Scientist: A lone tryptophan sits in this site on a dehydratase from Hyphomicrobiales, and the binder is an 82-residue minibinder with two helices.

The target is: MSDQSYFELLQPGIVTQIGSHTFERREVIDFATKYDPQPFHLSDDAAKNSLFGGLCASGWHTASVWMRLNVDNGRAALIEALNYKGPPPVTGISPGVRNIRWTHPVFVGDTIRYQNTTTDKRPMASRPGWGIASSKAEGFNQDGKLVFTQEGSLFLRVD

The starting design is: SKADDEAELREMLGIAKENLQVLQSFQRAARAMLEKASKGKTEESKERAKALKARLKSLRKQIKEQRAVIKELEEMIKEAAQ

In silico complex, binder last:
């Protein structure tokens, strides 16, 4: 047990909760003003007349909150779920995320709960001592509706 | 298998190259907008030029980082292909 590496303990199917965030009006408008200034992210009047029907956060805002929660809490949550006691895992590059989807609007006042699921792990035959772990991220609003999903991979040492 | 590694790495490389192309298109657009704003004499034009210069510095850093990711993926692919 104590001799197993982080990689050895990692299992597909493990779900970790990494935190929640309530999207308040001021931050929604502030983010959109800087990064995604669509009218329906900036004013109630524009949003009421849009396909969304209400003031909503930029999709990039919801993804950015996932990144913040993942950086703050993601490793610790997984270490705890695995009951891992060893040194911090050694990681390589992140090749980026893929298949980002914003599946439902995040309205001002919504609380989004974020979770990560390990979907695969495998050692690399071409680079001994390294492996690839794959995961998906999901965000759910207070009604349990999926609002955000994406996929990612991470290179890490297997020992 | 090495063949499985190579296939997955090539998919990752494709995504990374697409991301680089997007960053480069943003850089070209920001450069064009900076050239136009720099010809203006108003305070608004000067503030816009300042913001575009800051964005171009950020884009240059992001492009450099993305090129490094691509180079590492290409090296991994060579190892996988022997």
């Amino acid at each position: 047990m104590s001799d197993q590496s982080y990689f050895e303990l990692l299992q597909p199917g493990i779900v970790t909760q990494i935190g929640s965030h309530t999207f308040e009006r001021r931050e929604v408008i502030d983010f959109a003003t800087k990064y995604d200034p669509q009218p329906f992210h900036l004013s109630d009047d524009a949003a009421k007349n849009s396909l969304f029907g209400g003031l909503c956060a930029s999709g990039w805002h919801t993804a950015s909150v996932w990144m913040r929660l993942n950086v703050d809490n993601g490793r610790a949550a997984l270490i705890e779920a695995l009951n891992y006691k060893g040194p911090p895992p050694v990681t390589g590059i992140s090749p980026g995320v893929r298949n980002i989807r914003w599946t439902h609007p995040v309205f001002v006042g919504d609380t989004i709960r974020y979770q990560n699921t390990t979907t695969d792990k495998r050692p690399m035959a071409s680079r001994p001592g390294w492996g690839i772990a794959s995961s998906k991220a999901e965000g759910f609003n207070q009604d349990g509706k999926l609002v955000f999903t994406q996929e990612g991979s991470l290179f890490l040492r297997v020992d | 298998s090495k063949a499985d590694d190579e296939a997955e790495l090539r998919e990752m490389l494709g995504i990374a190259k697409e991301n680089l192309q997007v960053l480069q298109s943003f850089q070209r657009a920001a450069r064009a907008m900076l050239e136009k704003a720099s010809k203006g004499k108003t305070e608004e034009s000067k503030e816009r030029a300042k913001a575009l210069k800051a964005r171009l510095k950020s884009l240059r850093k992001q492009i450099k980082e993305q090129r490094a990711v691509i180079k590492e993926l290409e090296e991994m692919i060579k190892e996988a292909a022997q």

Colleague: The structures and binding effects are all model predictions, so experiments might show something different. Each round makes replacements in the binder, working from the running best.

Scientist: In binder helix 2, L73 rests against target I93, and M76 against target R127 and F155. If we make L73->M + M76->Q, do we lose affinity?

Colleague: Yes, predicted affinity falls, and the variant has no reliable placement on the target. Polar glutamine may suit the F155 surface poorly, but either replacement could be responsible.

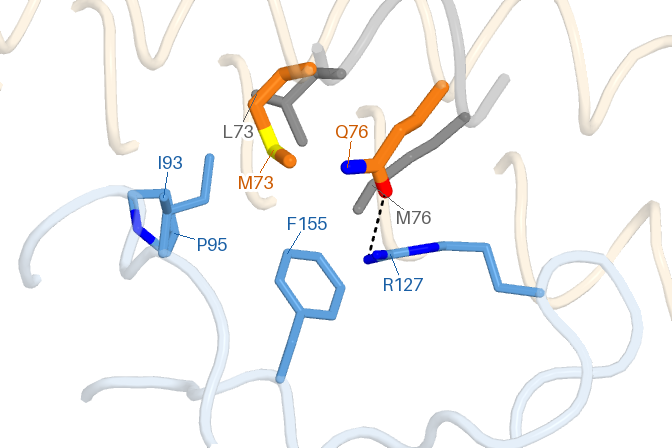
L73->M + M76->Q, with old side chains gray, new ones orange, and target I93, P95, R127 and F155 blue. These views use one predicted model apiece and draw its polar contacts as dashes; the text follows the consensus of the predictions, so the two can differ.

Scientist: S1, at the binder's tip, grazes target A125, while A80 in helix 2 grazes target S126. Is S1->W + A80->S a gain-of-affinity change?

Colleague: No, it reduces predicted affinity and leaves the binding position uncertain. Such faint original contacts don't explain the loss.

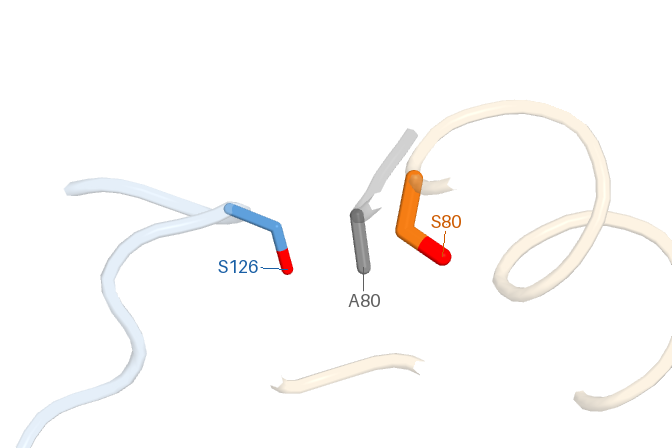
A80->S beside target S126.

Scientist: Take binder M76 alone, against target R127 and F155. Is the M76->F variant worse at binding than the running best?

Colleague: Yes, it is predicted to be worse, with no dependable pose. A rigid ring may not fit where flexible methionine does.

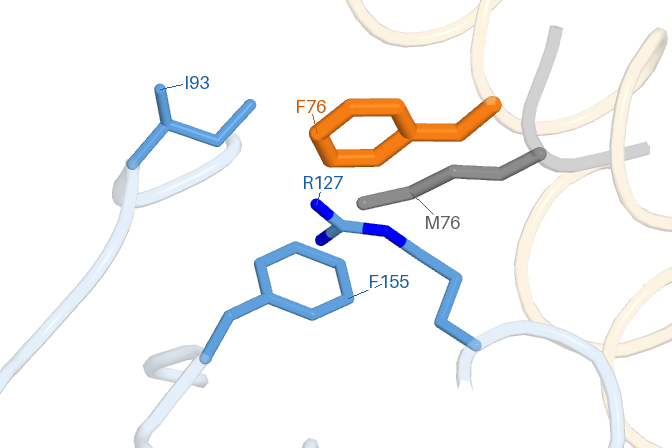
M76->F with target I93, R127 and F155.

Scientist: I15 in binder helix 1 leans on target R98, and R55 in helix 2 has no lasting partner. Does the I15->V + R55->D variant lose affinity?

Colleague: No, it gains predicted affinity and becomes the running best. Valine keeps the R98 contact, and aspartate brushes target K34 and Y35. A negative charge plausibly suits that lysine better than a positive one, though neither replacement is tested alone.

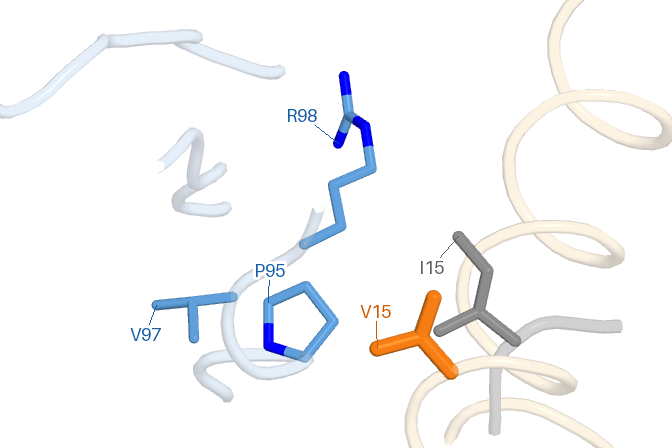
I15->V with target P95, V97 and R98.

Scientist: Binder D5, in helix 1, forms a salt bridge with target R122 and lies against target M124 and S126. It also hydrogen-bonds to that serine and the target backbone at A125 and S126. How does D5->T affect the thermodynamic favourability of binding?

Colleague: It goes down sharply in the prediction, and no trustworthy complex emerges. Threonine has no charge and probably cannot reproduce that polar network.

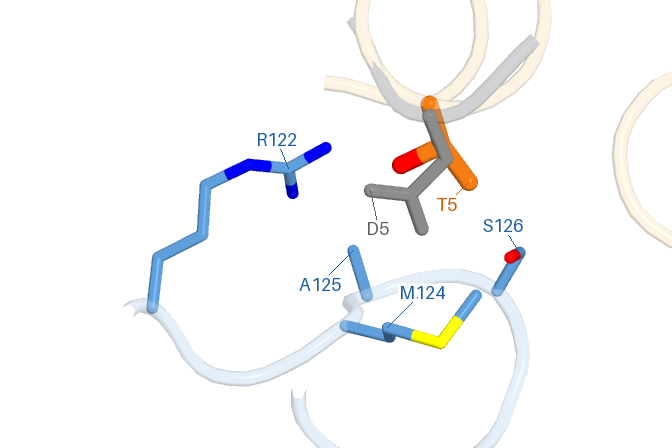
D5->T, laid onto the earlier design's pose, with target R122, M124, A125 and S126.

Scientist: Binder S1 skims target A125, and E79 in helix 2 makes a salt bridge with target R127. If we make S1->Y + E79->D, do we lose affinity?

Colleague: Yes, computed affinity falls, and the pose is uncertain. The shorter acid may sit poorly, or a ring at the tip may interfere, but this round can't separate the two.

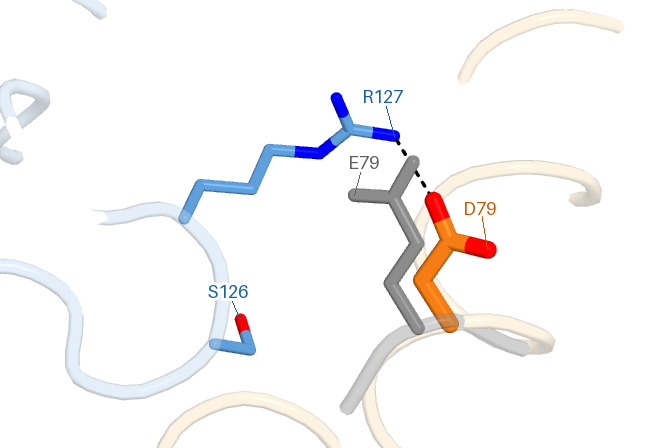
E79->D with target S126 and R127.

Scientist: Suppose we reverse the charge of binder E79, opposite target R127. Is E79->K a gain-of-affinity replacement?

Colleague: No, predicted affinity is about the same, so E79 stays. Lysine finds no stable partner. Elsewhere, binder L9 picks up target M124, while binder M76 trades M124 for target I93. The salt bridge seems dispensable, unless those shifts compensate.

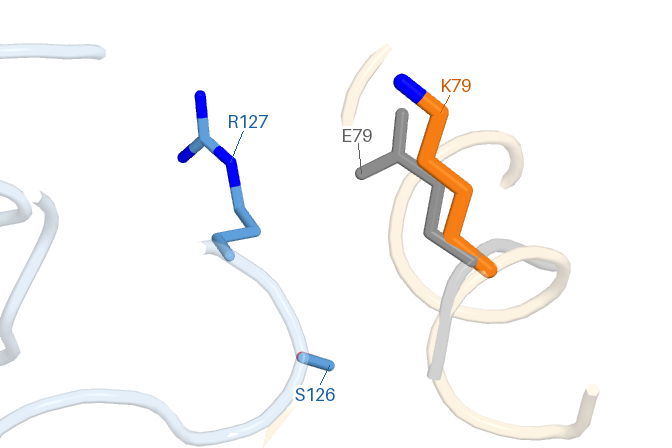
E79->K with target S126 and R127.

Scientist: Back to binder D5, which holds target R122 and the loop from M124 to S126. Is the D5->A variant worse at binding than the running best?

Colleague: Yes, it is predicted to be far worse, and cannot be placed reliably. Alanine's methyl group offers neither charge nor hydrogen bonds, which likely leaves that loop without its anchor.

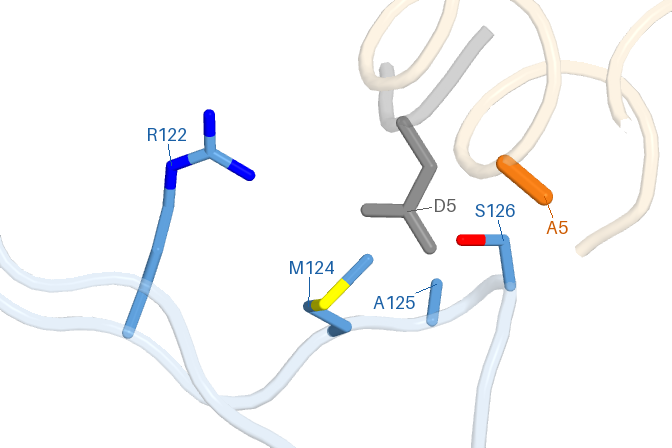
D5->A with target R122, M124, A125 and S126.

Scientist: V69 in binder helix 2 sits against target I93. Does the V69->F variant lose affinity?

Colleague: Yes, modelled affinity is lost, along with any well-defined pose. The ring may be too large for a space that valine already fills.

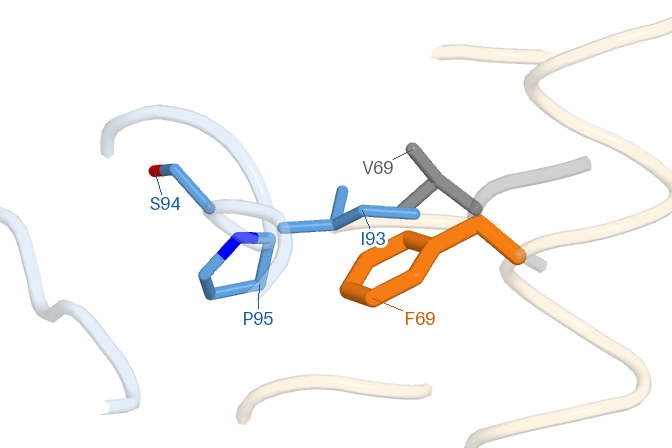
V69->F with target I93, S94 and P95.

Scientist: E8 in binder helix 1 also has a salt bridge to target R122. How does E8->D affect the favourability of binding?

Colleague: It is essentially unaffected in the prediction, and E8 stays. Aspartate still makes the bridge, so the extra length appears unnecessary.

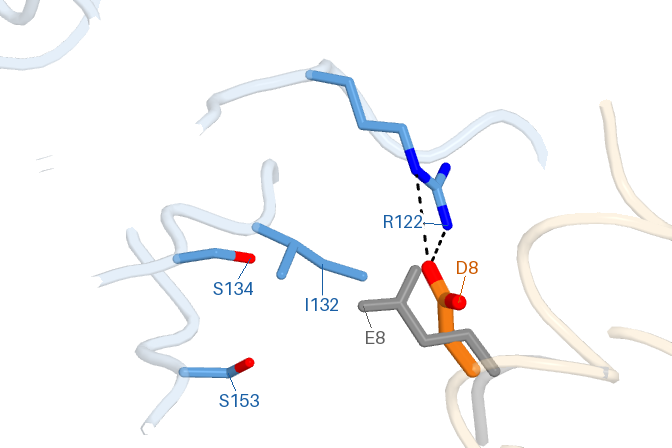
E8->D with target R122, I132, S134 and S153.

Scientist: M33 in binder helix 1 makes no consistent contact with the target. If we make M33->S, do we lose affinity?

Colleague: No, we gain a great deal of predicted affinity, and this becomes the running best. Serine hydrogen-bonds to the backbone of target T33 and K34 and nestles against that lysine. Binder L9 gains target M124, and binder V15 and A16 gain target P95, which binder L73 releases. A small polar side chain may let the whole helix settle closer.

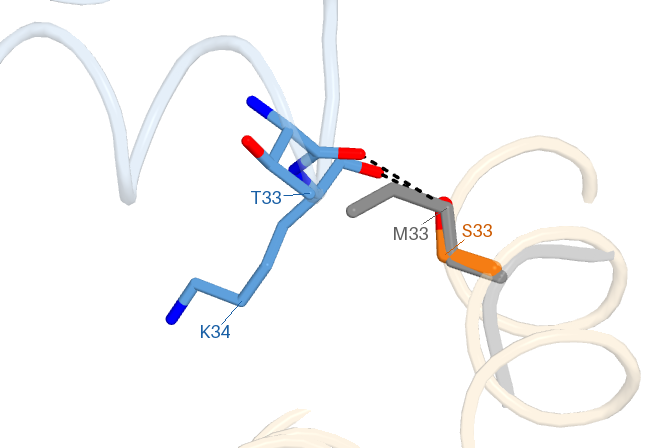
M33->S, with the old binder laid onto the new pose, beside target T33 and K34.

Scientist: V22 in binder helix 1 touches the target's tryptophan, W60. Is V22->K a gain-of-affinity replacement?

Colleague: No, it greatly reduces predicted affinity. Lysine still meets W60, but the contacts just gained by binder L9, V15 and A16 disappear. A long, charged side chain is probably costly to bury here and may unseat the helix.

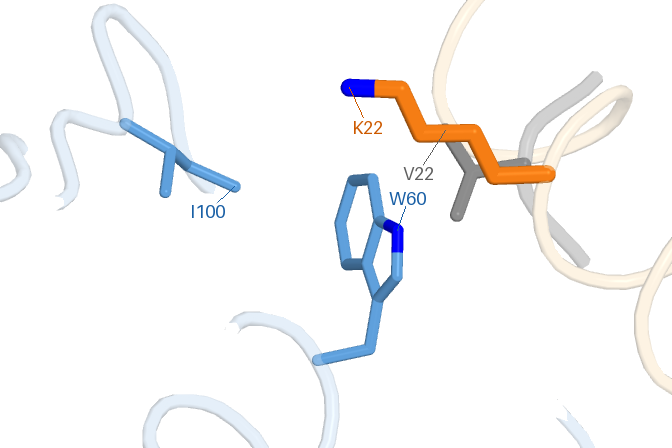
V22->K with target W60 and I100.

Scientist: Suppose binder E8 gives up the charge that pairs it with target R122. Is the E8->M variant worse at binding than the running best?

Colleague: No, it is predicted to be about equivalent, and isn't carried forward. Methionine lies against target R122 and I132, while binder M12 loses I132. The new packing may roughly offset what is lost.

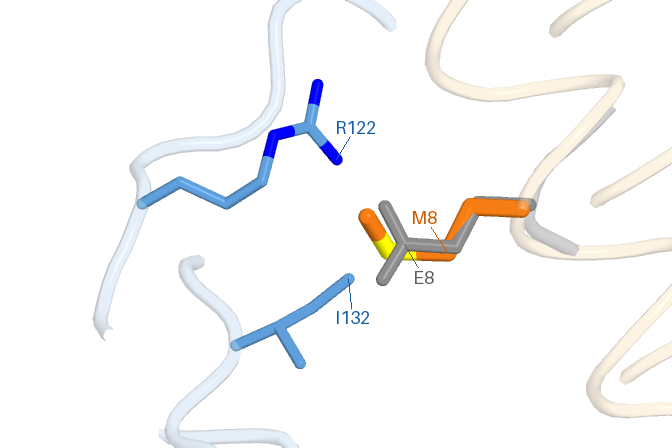
E8->M with target R122 and I132.

Scientist: Binder D5 still bridges to target R122 and hydrogen-bonds to target A125 and S126. How does D5->E, which keeps the charge, affect the favourability of binding?

Colleague: It goes down in the model. Glutamate keeps the hydrogen bonds but loses the salt bridge. Binder L9, V15 and F26 also lose target M124, P95 and F31, respectively. The longer side chain seems to shift the helix, so charge alone is apparently not enough.

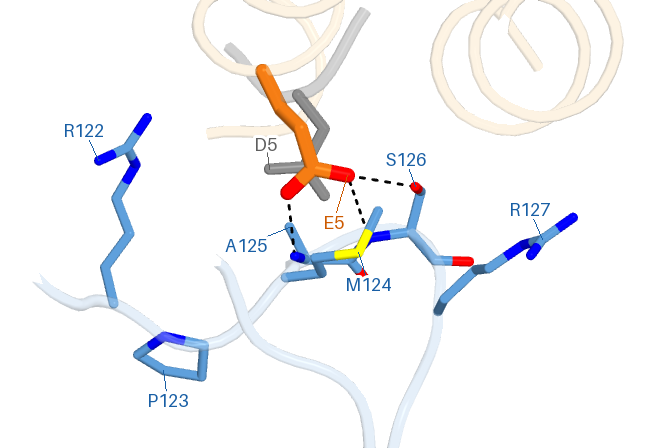
D5->E with target R122, P123, M124, A125, S126 and R127.

Scientist: L52 in binder helix 2 presses against target K34. If we make L52->Q, do we lose affinity?

Colleague: Yes, predicted affinity falls. Glutamine hardly reaches K34, and binder S33 loses its hydrogen bond to that residue's backbone. Binder F26 and A30 lose target F31 and Y35, respectively. Leucine likely supports this region by covering the lysine's hydrocarbon stem.

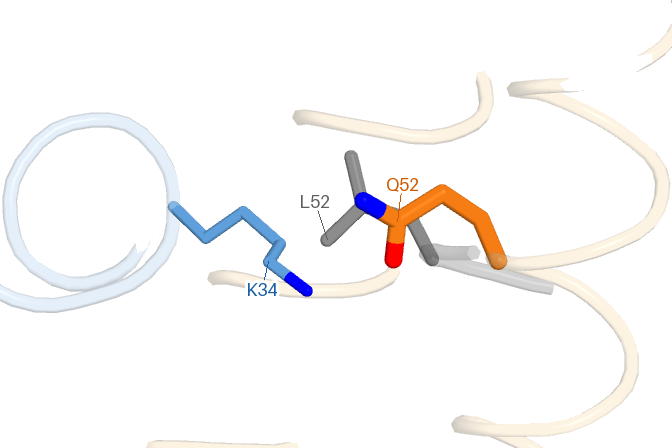
L52->Q beside target K34.

Scientist: Next door, binder A51 has only glancing contact with target K34. If we make A51->S, do we lose affinity?

Colleague: No, we gain predicted affinity, and serine joins the running best. Its hydroxyl hydrogen-bonds to K34, probably securing the lysine with little added bulk.

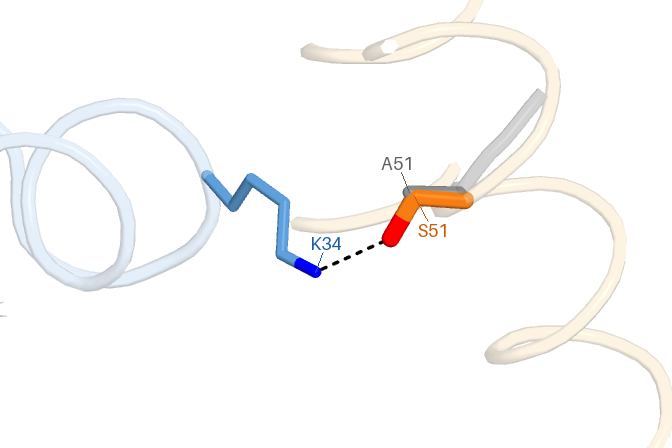
A51->S beside target K34.

Scientist: Binder V22 touches target W60. R48 in binder helix 2 forms a salt bridge with target D30 and lies along target T33 and K34. Is V22->L + R48->E a gain-of-affinity change?

Colleague: No, it reduces computed affinity. Leucine keeps the W60 contact, but glutamate loses the bridge and only skims T33 and K34. Binder S33 and D55 also stop packing against target K34 and Y35, respectively. Repulsion from D30 is a plausible cause, though leucine's bulk may contribute.

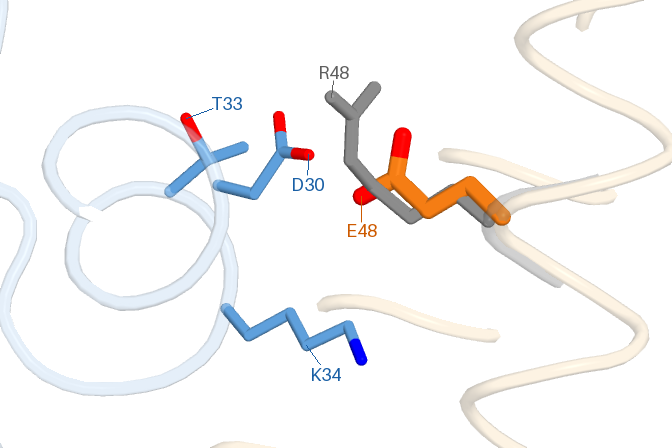
R48->E with target D30, T33 and K34.

Scientist: Binder E8 pairs with target R122, while E65 in binder helix 2 has no regular partner. Is the E8->V + E65->Y variant worse at binding than the running best?

Colleague: No, predicted binding is about equivalent, so the running best stands. Valine lightly brushes target R122 and I132, as tyrosine does target I93. Again, the salt bridge from position 8 looks optional.

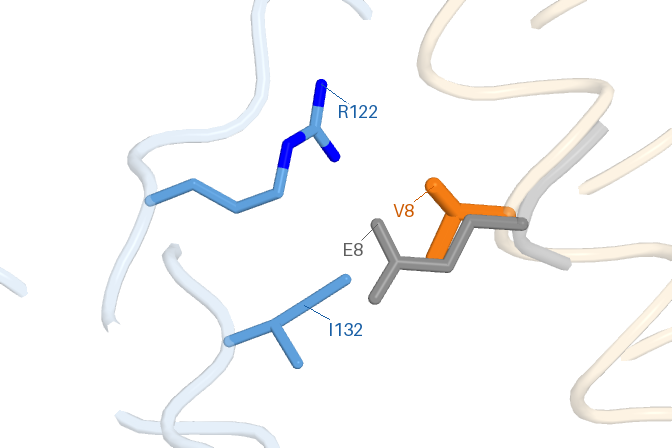
E8->V with target R122 and I132.

Scientist: Which design is best overall?

Colleague: The one carrying I15->V + M33->S + A51->S + R55->D. It is predicted to bind far better than the start, with a confidently modelled interface.

Its sequence is: SKADDEAELREMLGVAKENLQVLQSFQRAARASLEKASKGKTEESKERAKSLKADLKSLRKQIKEQRAVIKELEEMIKEAAQ

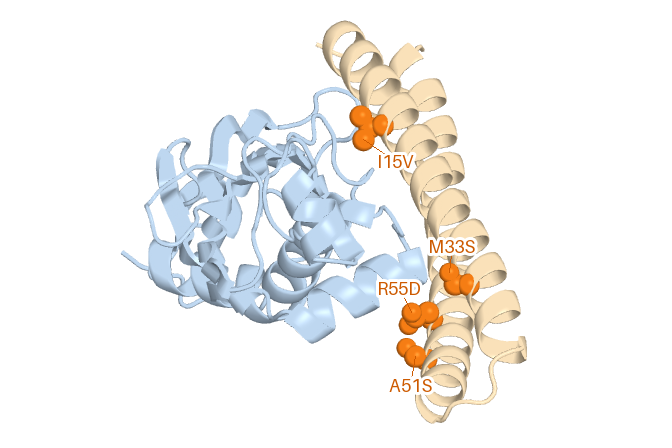
The whole final complex, with the target pale blue, the binder pale orange, and side chains that differ from the start as orange spheres.

Scientist: So what does this target want from a binder?

Colleague: The predictions favour aspartate at binder position 5, where its charge and length appear to suit target R122 and the A125 to S126 loop. Threonine and alanine do far worse, and even glutamate falls short.

At the other end, they favour surrounding target K34. Small serines at binder positions 33 and 51 supply hydrogen bonds, and binder L52 supplies nonpolar packing. In the final model, binder D55 forms a salt bridge with K34 and a hydrogen bond with target Y35, while binder R48 pairs with target D30.

Between those ends, the modelled interface is largely hydrophobic. Binder L9, M12, L73 and M76 gather around target F155, binder V15 and A16 meet target P95, binder V69 meets target I93, and binder V22 and F26 cover target W60.

In the binder, the predictions argue against lysine at 22, glutamine at 52 and phenylalanine at 69 or 76. An acid at 48 and a ring at 1 are suspect too, though they appear only in paired replacements. Positions 8 and 79 tolerate losing their salt bridges, so seeing a charge pair in a model does not show that predicted affinity depends on it.